# Tuning a minibinder against an IclR-ED domain

An arginine near the target's C-terminus stood out at this site, held by both the backbone and the aspartates of the starting binder. The target was an IclR-ED domain-containing protein from unclassified sequences, possibly just one domain of it, and the binder had 87 residues. All structures and outcomes here are computed predictions, untested at the bench.

Target sequence: MSVSGLVLLAFAGDDEDVDEVLLGNEQRLAGHGLEPDAVRRRITETRTLGYAYSEVGVVPGTRALALPVFDTDGGLVASVAVSAMADRLSPERLATLVPLIRQQTELIAKRLSEVQKRRR

Starting binder: SLQRAFELGEEADELNKKYAKNPKKLEEAFKKGGVAVSLVAYGPYLDKPVIVSPDDDEEVDDEDVKEIREELKKLKEKVKKVLDENQ

Predicted complex (target, then binder):
């Protein structure tokens, strides 16, 4: 599952049982070579860290990093991801990149709110 | 709902596969230090994911998508600066 999917599942809502959603989609997960328990562990890790990071990015040889975008009420409004060559998007860069991206998510949230107002 | 989050995650995964359409071009852009940025909206903000590829040559007519792409381009450049810095 991509880092974007992990962020969405990790932060979309606390009221629903993640296990039920994953088990209810077991056939679709199996089609991607995924097991519900493995995905659940990734979701739990994502919730703890506040971001999702993967050794496998958009294409082979890249890595990916995703963060949630929240509105002012704390509701999830999007997932934002970046990808680059694996040796460039190294674990050491996360200490710099995560706060930078998190700051930009605030601007993105404002832009999405403006879009929502126009679409009603 | 978590079911909708699951479905949107699948859409993001399918979009990653679309990147593989021109693997040589995309690989070269990443090797030259390119950064890809994407956004998946959760809610009625956008109809589909928005992507700014490393070789960003896409034209977009939707004004709302244009605004989001502009923010993503800013993020792309900031990330690229960090990755280029102190090399």
């Amino acid at each position: 599952m991509s880092v974007s999917g992990l962020v969405l599942l990790a932060f979309a809502g606390d009221d629903e049982d993640v296990d039920e959603v994953l088990l209810g989609n077991e056939q679709r997960l199996a089609g991607h070579g995924l097991e519900p328990d493995a995905v659940r562990r990734r979701i739990t890790e994502t919730r703890t860290l506040g971001y999702a990071y993967s050794e496998v990015g958009v294409v082979p040889g890249t890595r990916a990093l995703a963060l949630p975008v929240f509105d002012t009420d704390g509701g999830l409004v999007a997932s934002v991801a970046v990808s680059a060559m694996a040796d460039r998007l190294s674990p050491e860069r996360l200490a710099t990149l995560v706060p930078l991206i998190r700051q930009q998510t605030e601007l993105i949230a404002k832009r999405l709110s403006e879009v929502q107002k126009r679409r009603r | 709902s978590l079911q909708r989050a699951f479905e949107l995650g699948e859409e993001a995964d399918e979009l990653n596969k679309k990147y593989a359409k021109n693997p040589k071009k995309l690989e070269e852009a990443f090797k030259k230090g390119g950064v890809a940025v994407s956004l998946v909206a959760y809610g009625p903000y956008l109809d589909k994911p928005v992507i700014v590829s490393p070789d960003d040559d896409e034209e977009v007519d939707d004004e709302d998508v244009k605004e989001i792409r502009e923010e993503l381009k800013k993020l792309k450049e900031k990330v690229k600066k960090v990755l280029d810095e102190n090399q």

The binder's first strand paired with a target strand, backbone to backbone, along target V77 to S83. Binder helix 1 lay against the target's N-terminal helices, and helix 2 reached target V59 and M85. Helix 3 followed the target's C-terminal helices toward that arginine, R119. Each variant was built on the running best and compared with it, and every replacement refers to the binder.

## V40I/Y45H

On the matter of V40I/Y45H, predicted binding suffered. In a binder loop, Y45 had rested on target V77, L112 and Q116, with a backbone hydrogen bond to R119. Histidine kept no steady contact, perhaps being too small and polar for that patch. On the strand, I40 preserved the pairing with target S79 but lost valine's contact with target L8.

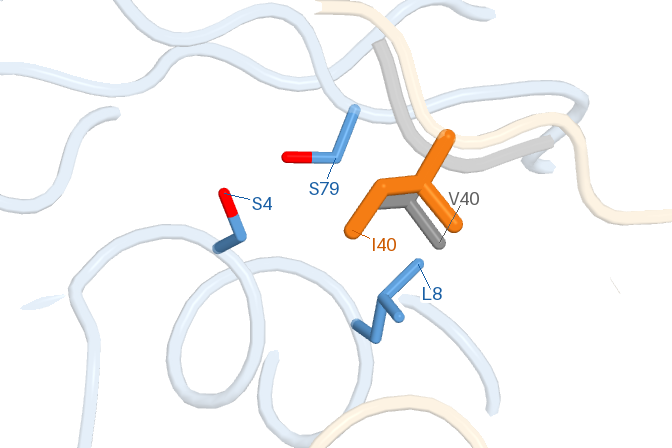
V40I beside target S4, L8 and S79, with the old side chain gray, the new one orange and target residues blue. The close-ups each come from a single predicted structure, whose polar contacts are dashed; the text counts only contacts that most of the models share.

## A5L/F30M/S38L

A note on A5L/F30M/S38L: it weakened predicted affinity. Binder F30, in helix 2, had covered target V59, T62, S83, A84 and M85. Methionine reached only A84 and M85, suggesting that a flat ring filled this surface better. Binder L5 touched target L8 but no longer target L9, while binder L38 simply kept the backbone bond to target A81.

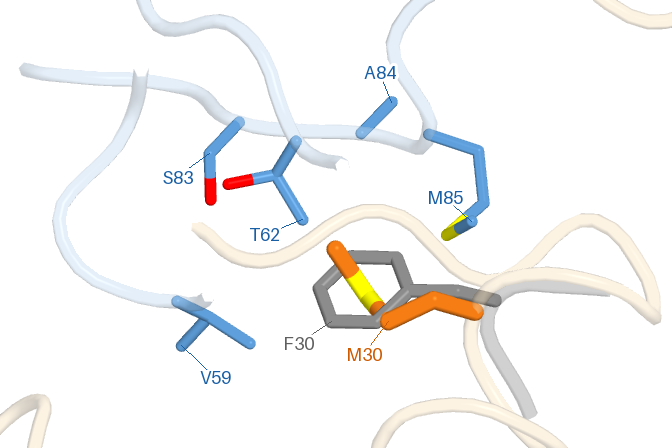
F30M with target V59, T62, S83, A84 and M85.

## N16Y/F30Y/V82Y

Applied to the running best, N16Y/F30Y/V82Y favored binding in the model. In helix 1, binder N16 had only grazed target S2 and V58. Tyrosine settled against both and hydrogen-bonded to target S4. Binder Y30 kept most of phenylalanine's contacts and added a hydrogen bond to target S83. In helix 3, binder Y82 retained target T96 and L97 and also reached R93.

Tyrosine offers a broad ring with a polar tip, which plausibly suited these partly polar surfaces, though no single replacement could be credited. All three were carried forward.

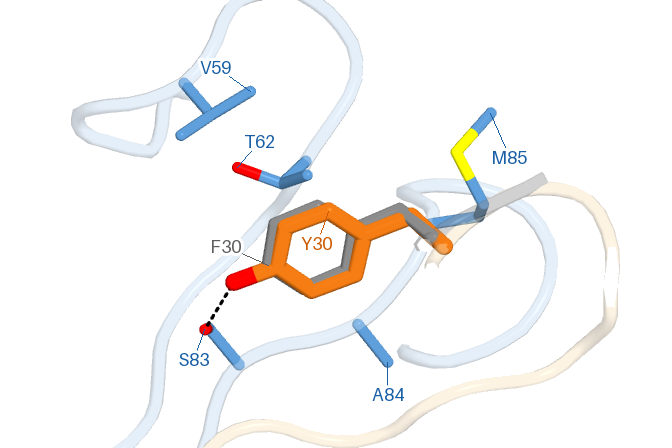
F30Y with target V59, T62, S83, A84 and M85.

## E10Y/L26E/L83F

E10Y/L26E/L83F: essentially no change in predicted binding. In helix 3, binder L83 had touched target R88, and phenylalanine added A84, L89, R93 and L97. Binder Y10 lay against target R28 and H32, giving up glutamate's salt bridge and hydrogen bond to them. Binder position 26 stayed marginal near target V59. Gains and losses may have cancelled, and the variant was not kept.

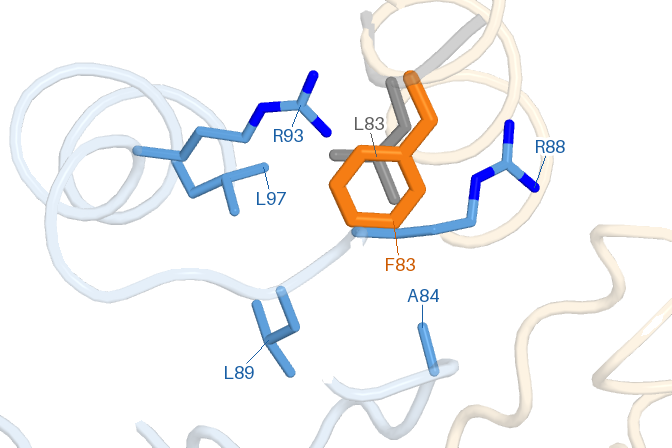
L83F among target A84, R88, L89, R93 and L97.

## G9A/Y42I

Consider G9A/Y42I, which tended to leave computed binding alone. In helix 1, alanine met target M1 and G5, where glycine had hardly touched anything. In the loop after the strand, binder I42 kept target L8, L76 and the backbone bond to V77, but lost tyrosine's packing against A12 and V77. One replacement may have offset the other, and the running best stood.

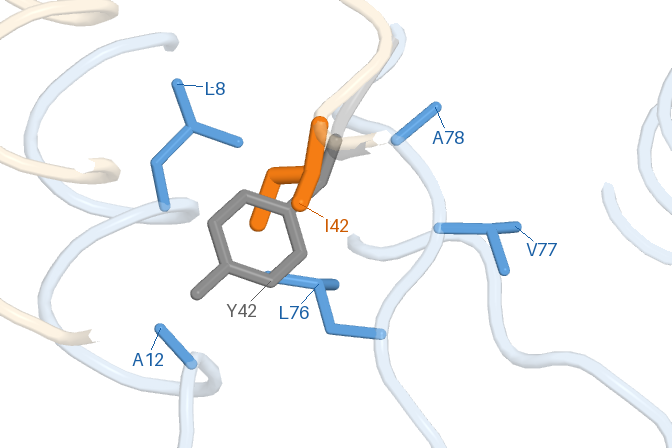
Y42I with target L8, A12, L76, V77 and A78.

## L2K/E7W/E67Y

L2K/E7W/E67Y seemed to diminish predicted affinity. Binder L2 had nestled against target L9, V18 and V21. Lysine left both valines and formed a salt bridge with target D17. Binder Y67 stayed on target R111 but could not keep glutamate's salt bridge to R118. Binder W7 spread over target N25, R28, L29 and H32, which apparently did not compensate.

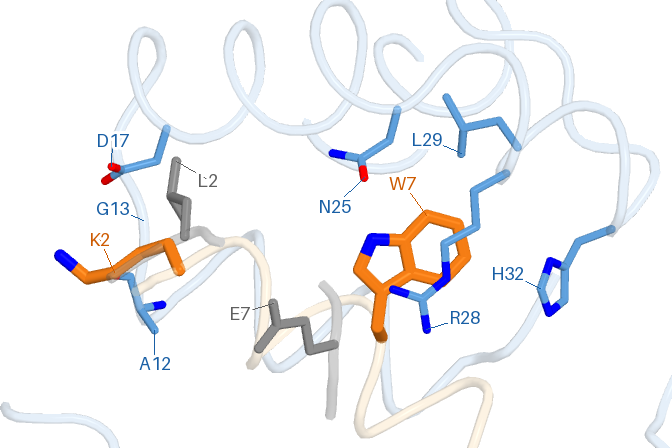
L2K and E7W with target A12, G13, D17, N25, R28, L29 and H32.

## L8I/G9A

As for L8I/G9A, predicted binding improved. Binder I8 packed against target L8, which the leucine had only brushed, and binder A9 rested on target G5. A methyl group fits well opposite a glycine, and alanine also favors a helix more than glycine does. G9A had been neutral alongside Y42I, so its own share remained uncertain. Both replacements joined the running best.

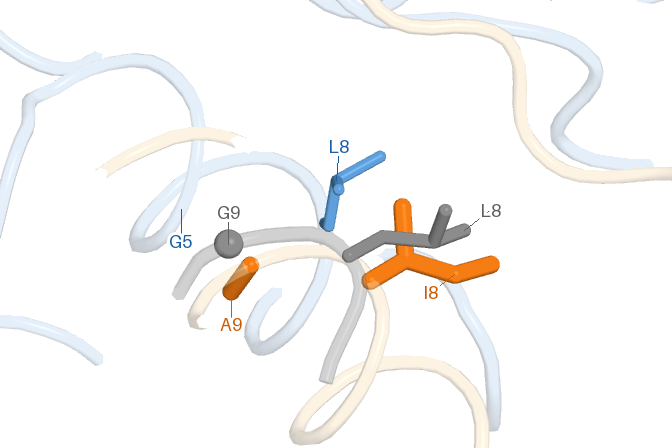
G9A and L8I against target G5 and L8.

## F6Q/E27D/L39M

A note on F6Q/E27D/L39M: it weakened predicted affinity severely. Binder F6, in helix 1, had lain on target N25, R28 and L29. Glutamine left that patch for target L9, V21 and a hydrogen bond to the G5 backbone, a plausible source of the loss. Binder D27 lost a faint contact with target V59 and P60, while M39 added target V80 and L112.

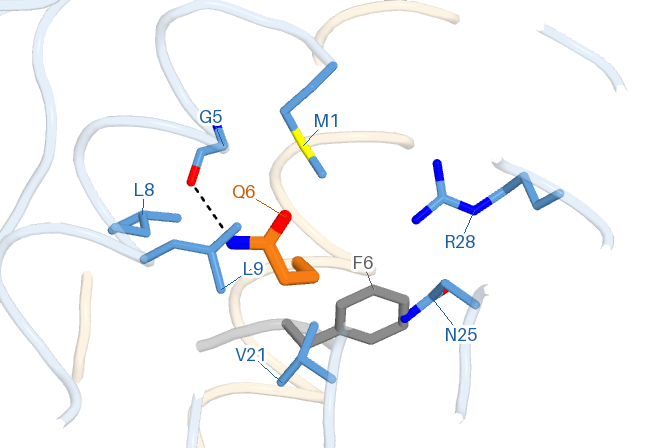
F6Q with target M1, G5, L8, L9, V21, N25 and R28.

## F6I/A36M/Y42F

Applied to the running best, F6I/A36M/Y42F strongly disfavored binding in the model. Binder I6 also abandoned target N25, R28 and L29, touching G5 and L9 instead. Being hydrophobic was apparently not enough without the reach. Binder F42 lost target L8 but kept its other contacts, and M36 retained just the backbone bond to target S83.

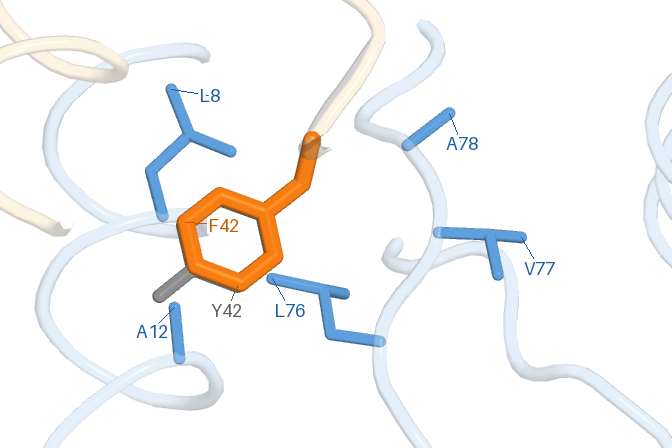
Y42F with target L8, A12, L76, V77 and A78.

## L2R/Y30A/I68K

L2R/Y30A/I68K: a much worse binder by prediction. Alanine erased every steady contact of binder Y30. In helix 3, binder I68 had packed against target R111, L112 and V115, whereas lysine kept only L112 and put positive charge in an arginine-rich region. Binder R2 found backbone hydrogen bonds at target L9, A12, G13 and E16, but approached the like charge of target R47. Any of these replacements could have contributed.

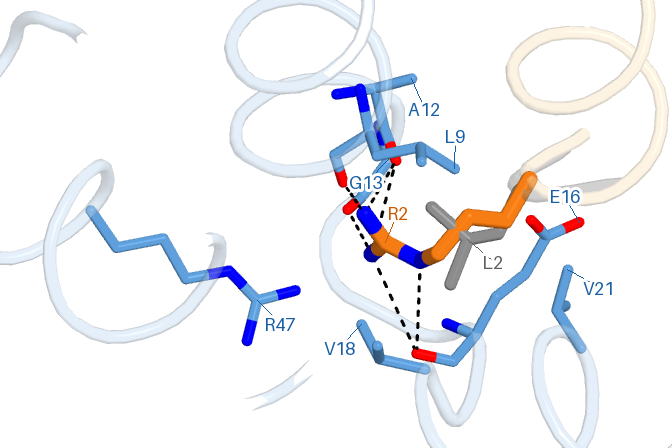
L2R with target L9, A12, G13, E16, V18, V21 and R47.

## E14K/Y16I/Y82D

Consider E14K/Y16I/Y82D, which tended to worsen computed binding. Binder I16 lost target S2 and S4 and only skimmed V58. Binder D82 gained a salt bridge with target R93 but let go of T96, and K14 lost a faint contact with target H32. The result fitted the idea that the tyrosines supplied useful surface, without separating their roles.

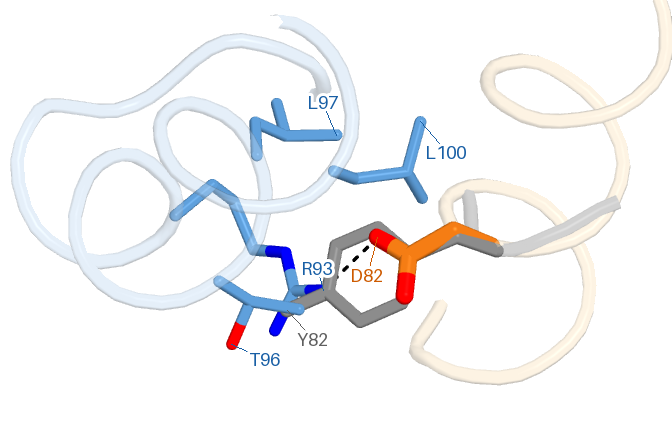
Y82D with target R93, T96, L97 and L100.

## A9L/Y19F/K31M

A9L/Y19F/K31M seemed to diminish predicted affinity sharply. Binder L9 added target M1 and L9 to its G5 contact, and binder F19 settled on target V59. In helix 2, M31 lost lysine's contact with target M85. These contacts did not explain so large a drop, although leucine may have crowded a spot that accommodated glycine and alanine.

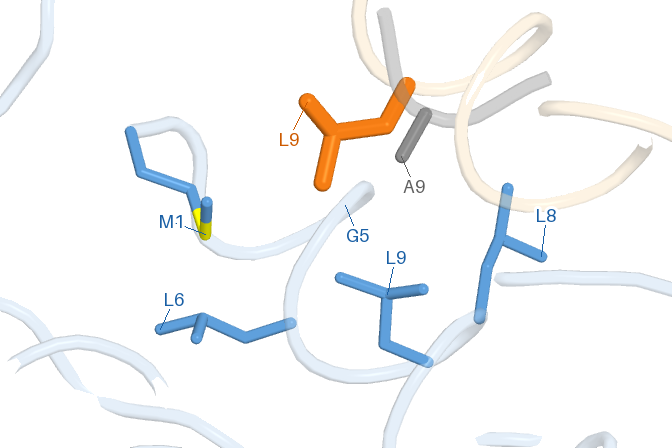
A9L with target M1, G5, L6, L8 and L9.

## Q3Y/E7L

On the matter of Q3Y/E7L, predicted binding suffered. Near the start of helix 1, binder Q3 had hydrogen-bonded to target N25, and tyrosine traded that bond for packing on V21 and G24. Binder L7 remained peripheral, like the glutamate before it. The lost pairing of amides may have mattered, but contacts elsewhere on the helix shifted too.

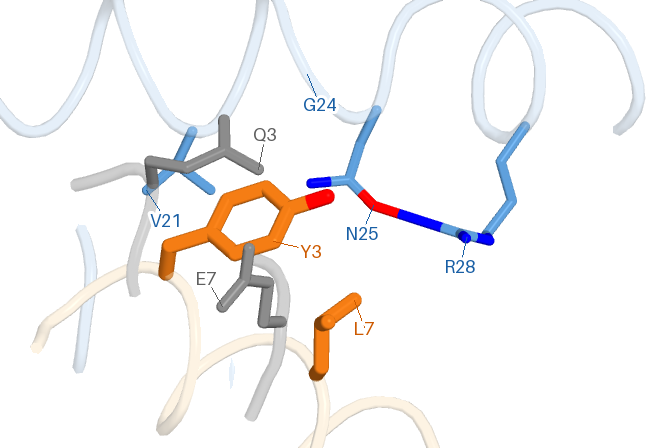
Q3Y and E7L near target V21, G24, N25 and R28, with the old binder laid onto the new pose.

## S38E/E67Y/L83S

A note on S38E/E67Y/L83S: it greatly weakened predicted affinity. Binder Y67 again forfeited the salt bridge to target R118. Binder E38 kept its backbone bond to target A81, but brought a charge to the paired strands with no salt bridge to offset it. Binder Y16 also lost its hold on target S4. Binder S83 still touched target R88 and gained a backbone bond to R93.

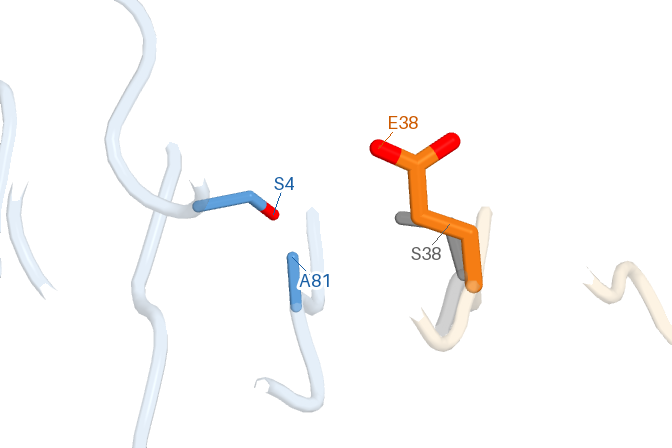
S38E beside target S4 and A81.

## V40A/D64Y

Applied to the running best, V40A/D64Y disfavored binding in the model. In helix 3, binder D64 had formed salt bridges with target R118 and R119. Tyrosine exchanged them for packing against target L112, V115 and Q116, probably a poor trade on so positive a surface. Binder A40 preserved the pairing with target S79, though a cost from its smaller side chain could not be excluded.

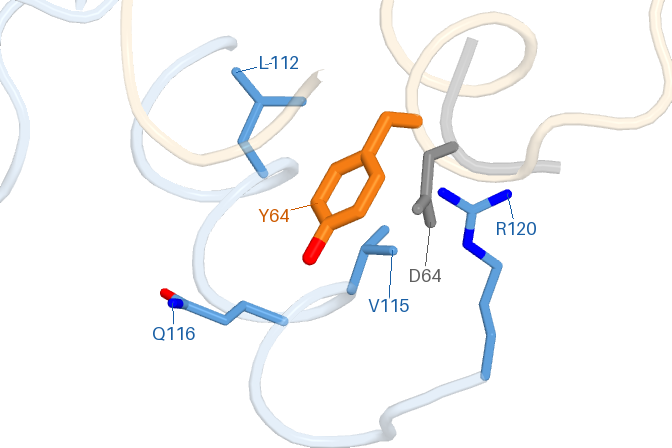
D64Y with target L112, V115, Q116 and R120, with the old binder laid onto the new pose.

## F6M/E7D

F6M/E7D: about the same predicted binding. Unlike glutamine and isoleucine, binder M6 still reached target N25 and L29, and it added M1 and L9. It lost target R28, which binder D7 engaged through a salt bridge. A long nonpolar side chain therefore looked acceptable here, at least with that neighbor. The running best was unchanged.

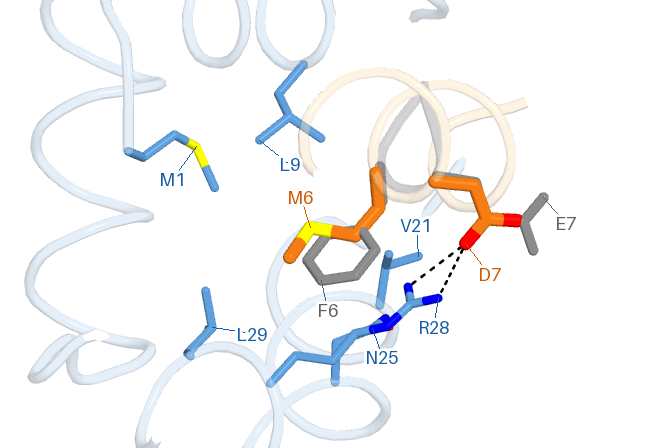
F6M and E7D with target M1, L9, V21, N25, R28 and L29.

## S38A/Y42I/E71I

Consider S38A/Y42I/E71I, which tended to worsen computed binding. In helix 3, binder I71 touched target L107 and R111 but lost glutamate's salt bridge to R111. Binder I42 lost target A12, and A38 kept the backbone bond to target A81. Since Y42I had appeared in a neutral variant, the missing charge or serine hydroxyl seemed the likelier cause.

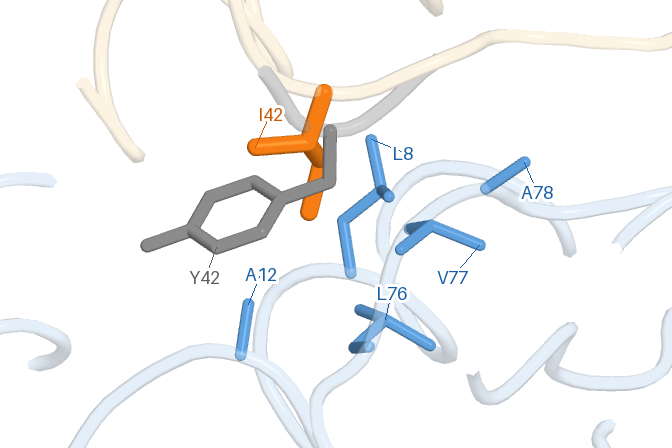
Y42I with target L8, A12, L76, V77 and A78.

## The resulting design

The overall best carried L8I/G9A/N16Y/F30Y/V82Y. It was predicted to bind better than the starting design, with a confidently modelled interface.

Final binder: SLQRAFEIAEEADELYKKYAKNPKKLEEAYKKGGVAVSLVAYGPYLDKPVIVSPDDDEEVDDEDVKEIREELKKLKEKVKKYLDENQ

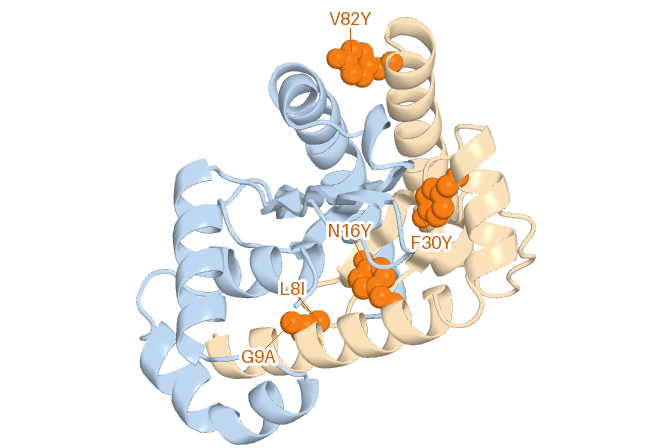
The whole final complex, with the target pale blue, the binder pale orange and side chains that differ from the start as orange spheres.

## What this target wants

The predictions favor a binder strand paired along target V77 to S83, with packing on both sides, though every inference here comes from grouped replacements. On the strand and following loop, they favor S38, V40, Y42 and Y45. Every variant that altered binder position 38 or 40 fared worse.

In binder helix 1, they favor leucine at 2, glutamine at 3, and a side chain at 6 that reaches target N25 and L29, such as phenylalanine or methionine. Isoleucine at 8 and alanine at 9 suit target L8 and G5. Tyrosines at binder 16, 30 and 82 suit the mixed surfaces around target S4, S83 and R93, respectively. Along helix 3, the predictions favor acidic D64, E67 and E71 facing target R111, R118 and R119, with nonpolar I68 among them.

They argue against positive charge at binder 2 or 68, bulk at 9, losing the ring at 30, and trading the helix 3 salt bridges for packing.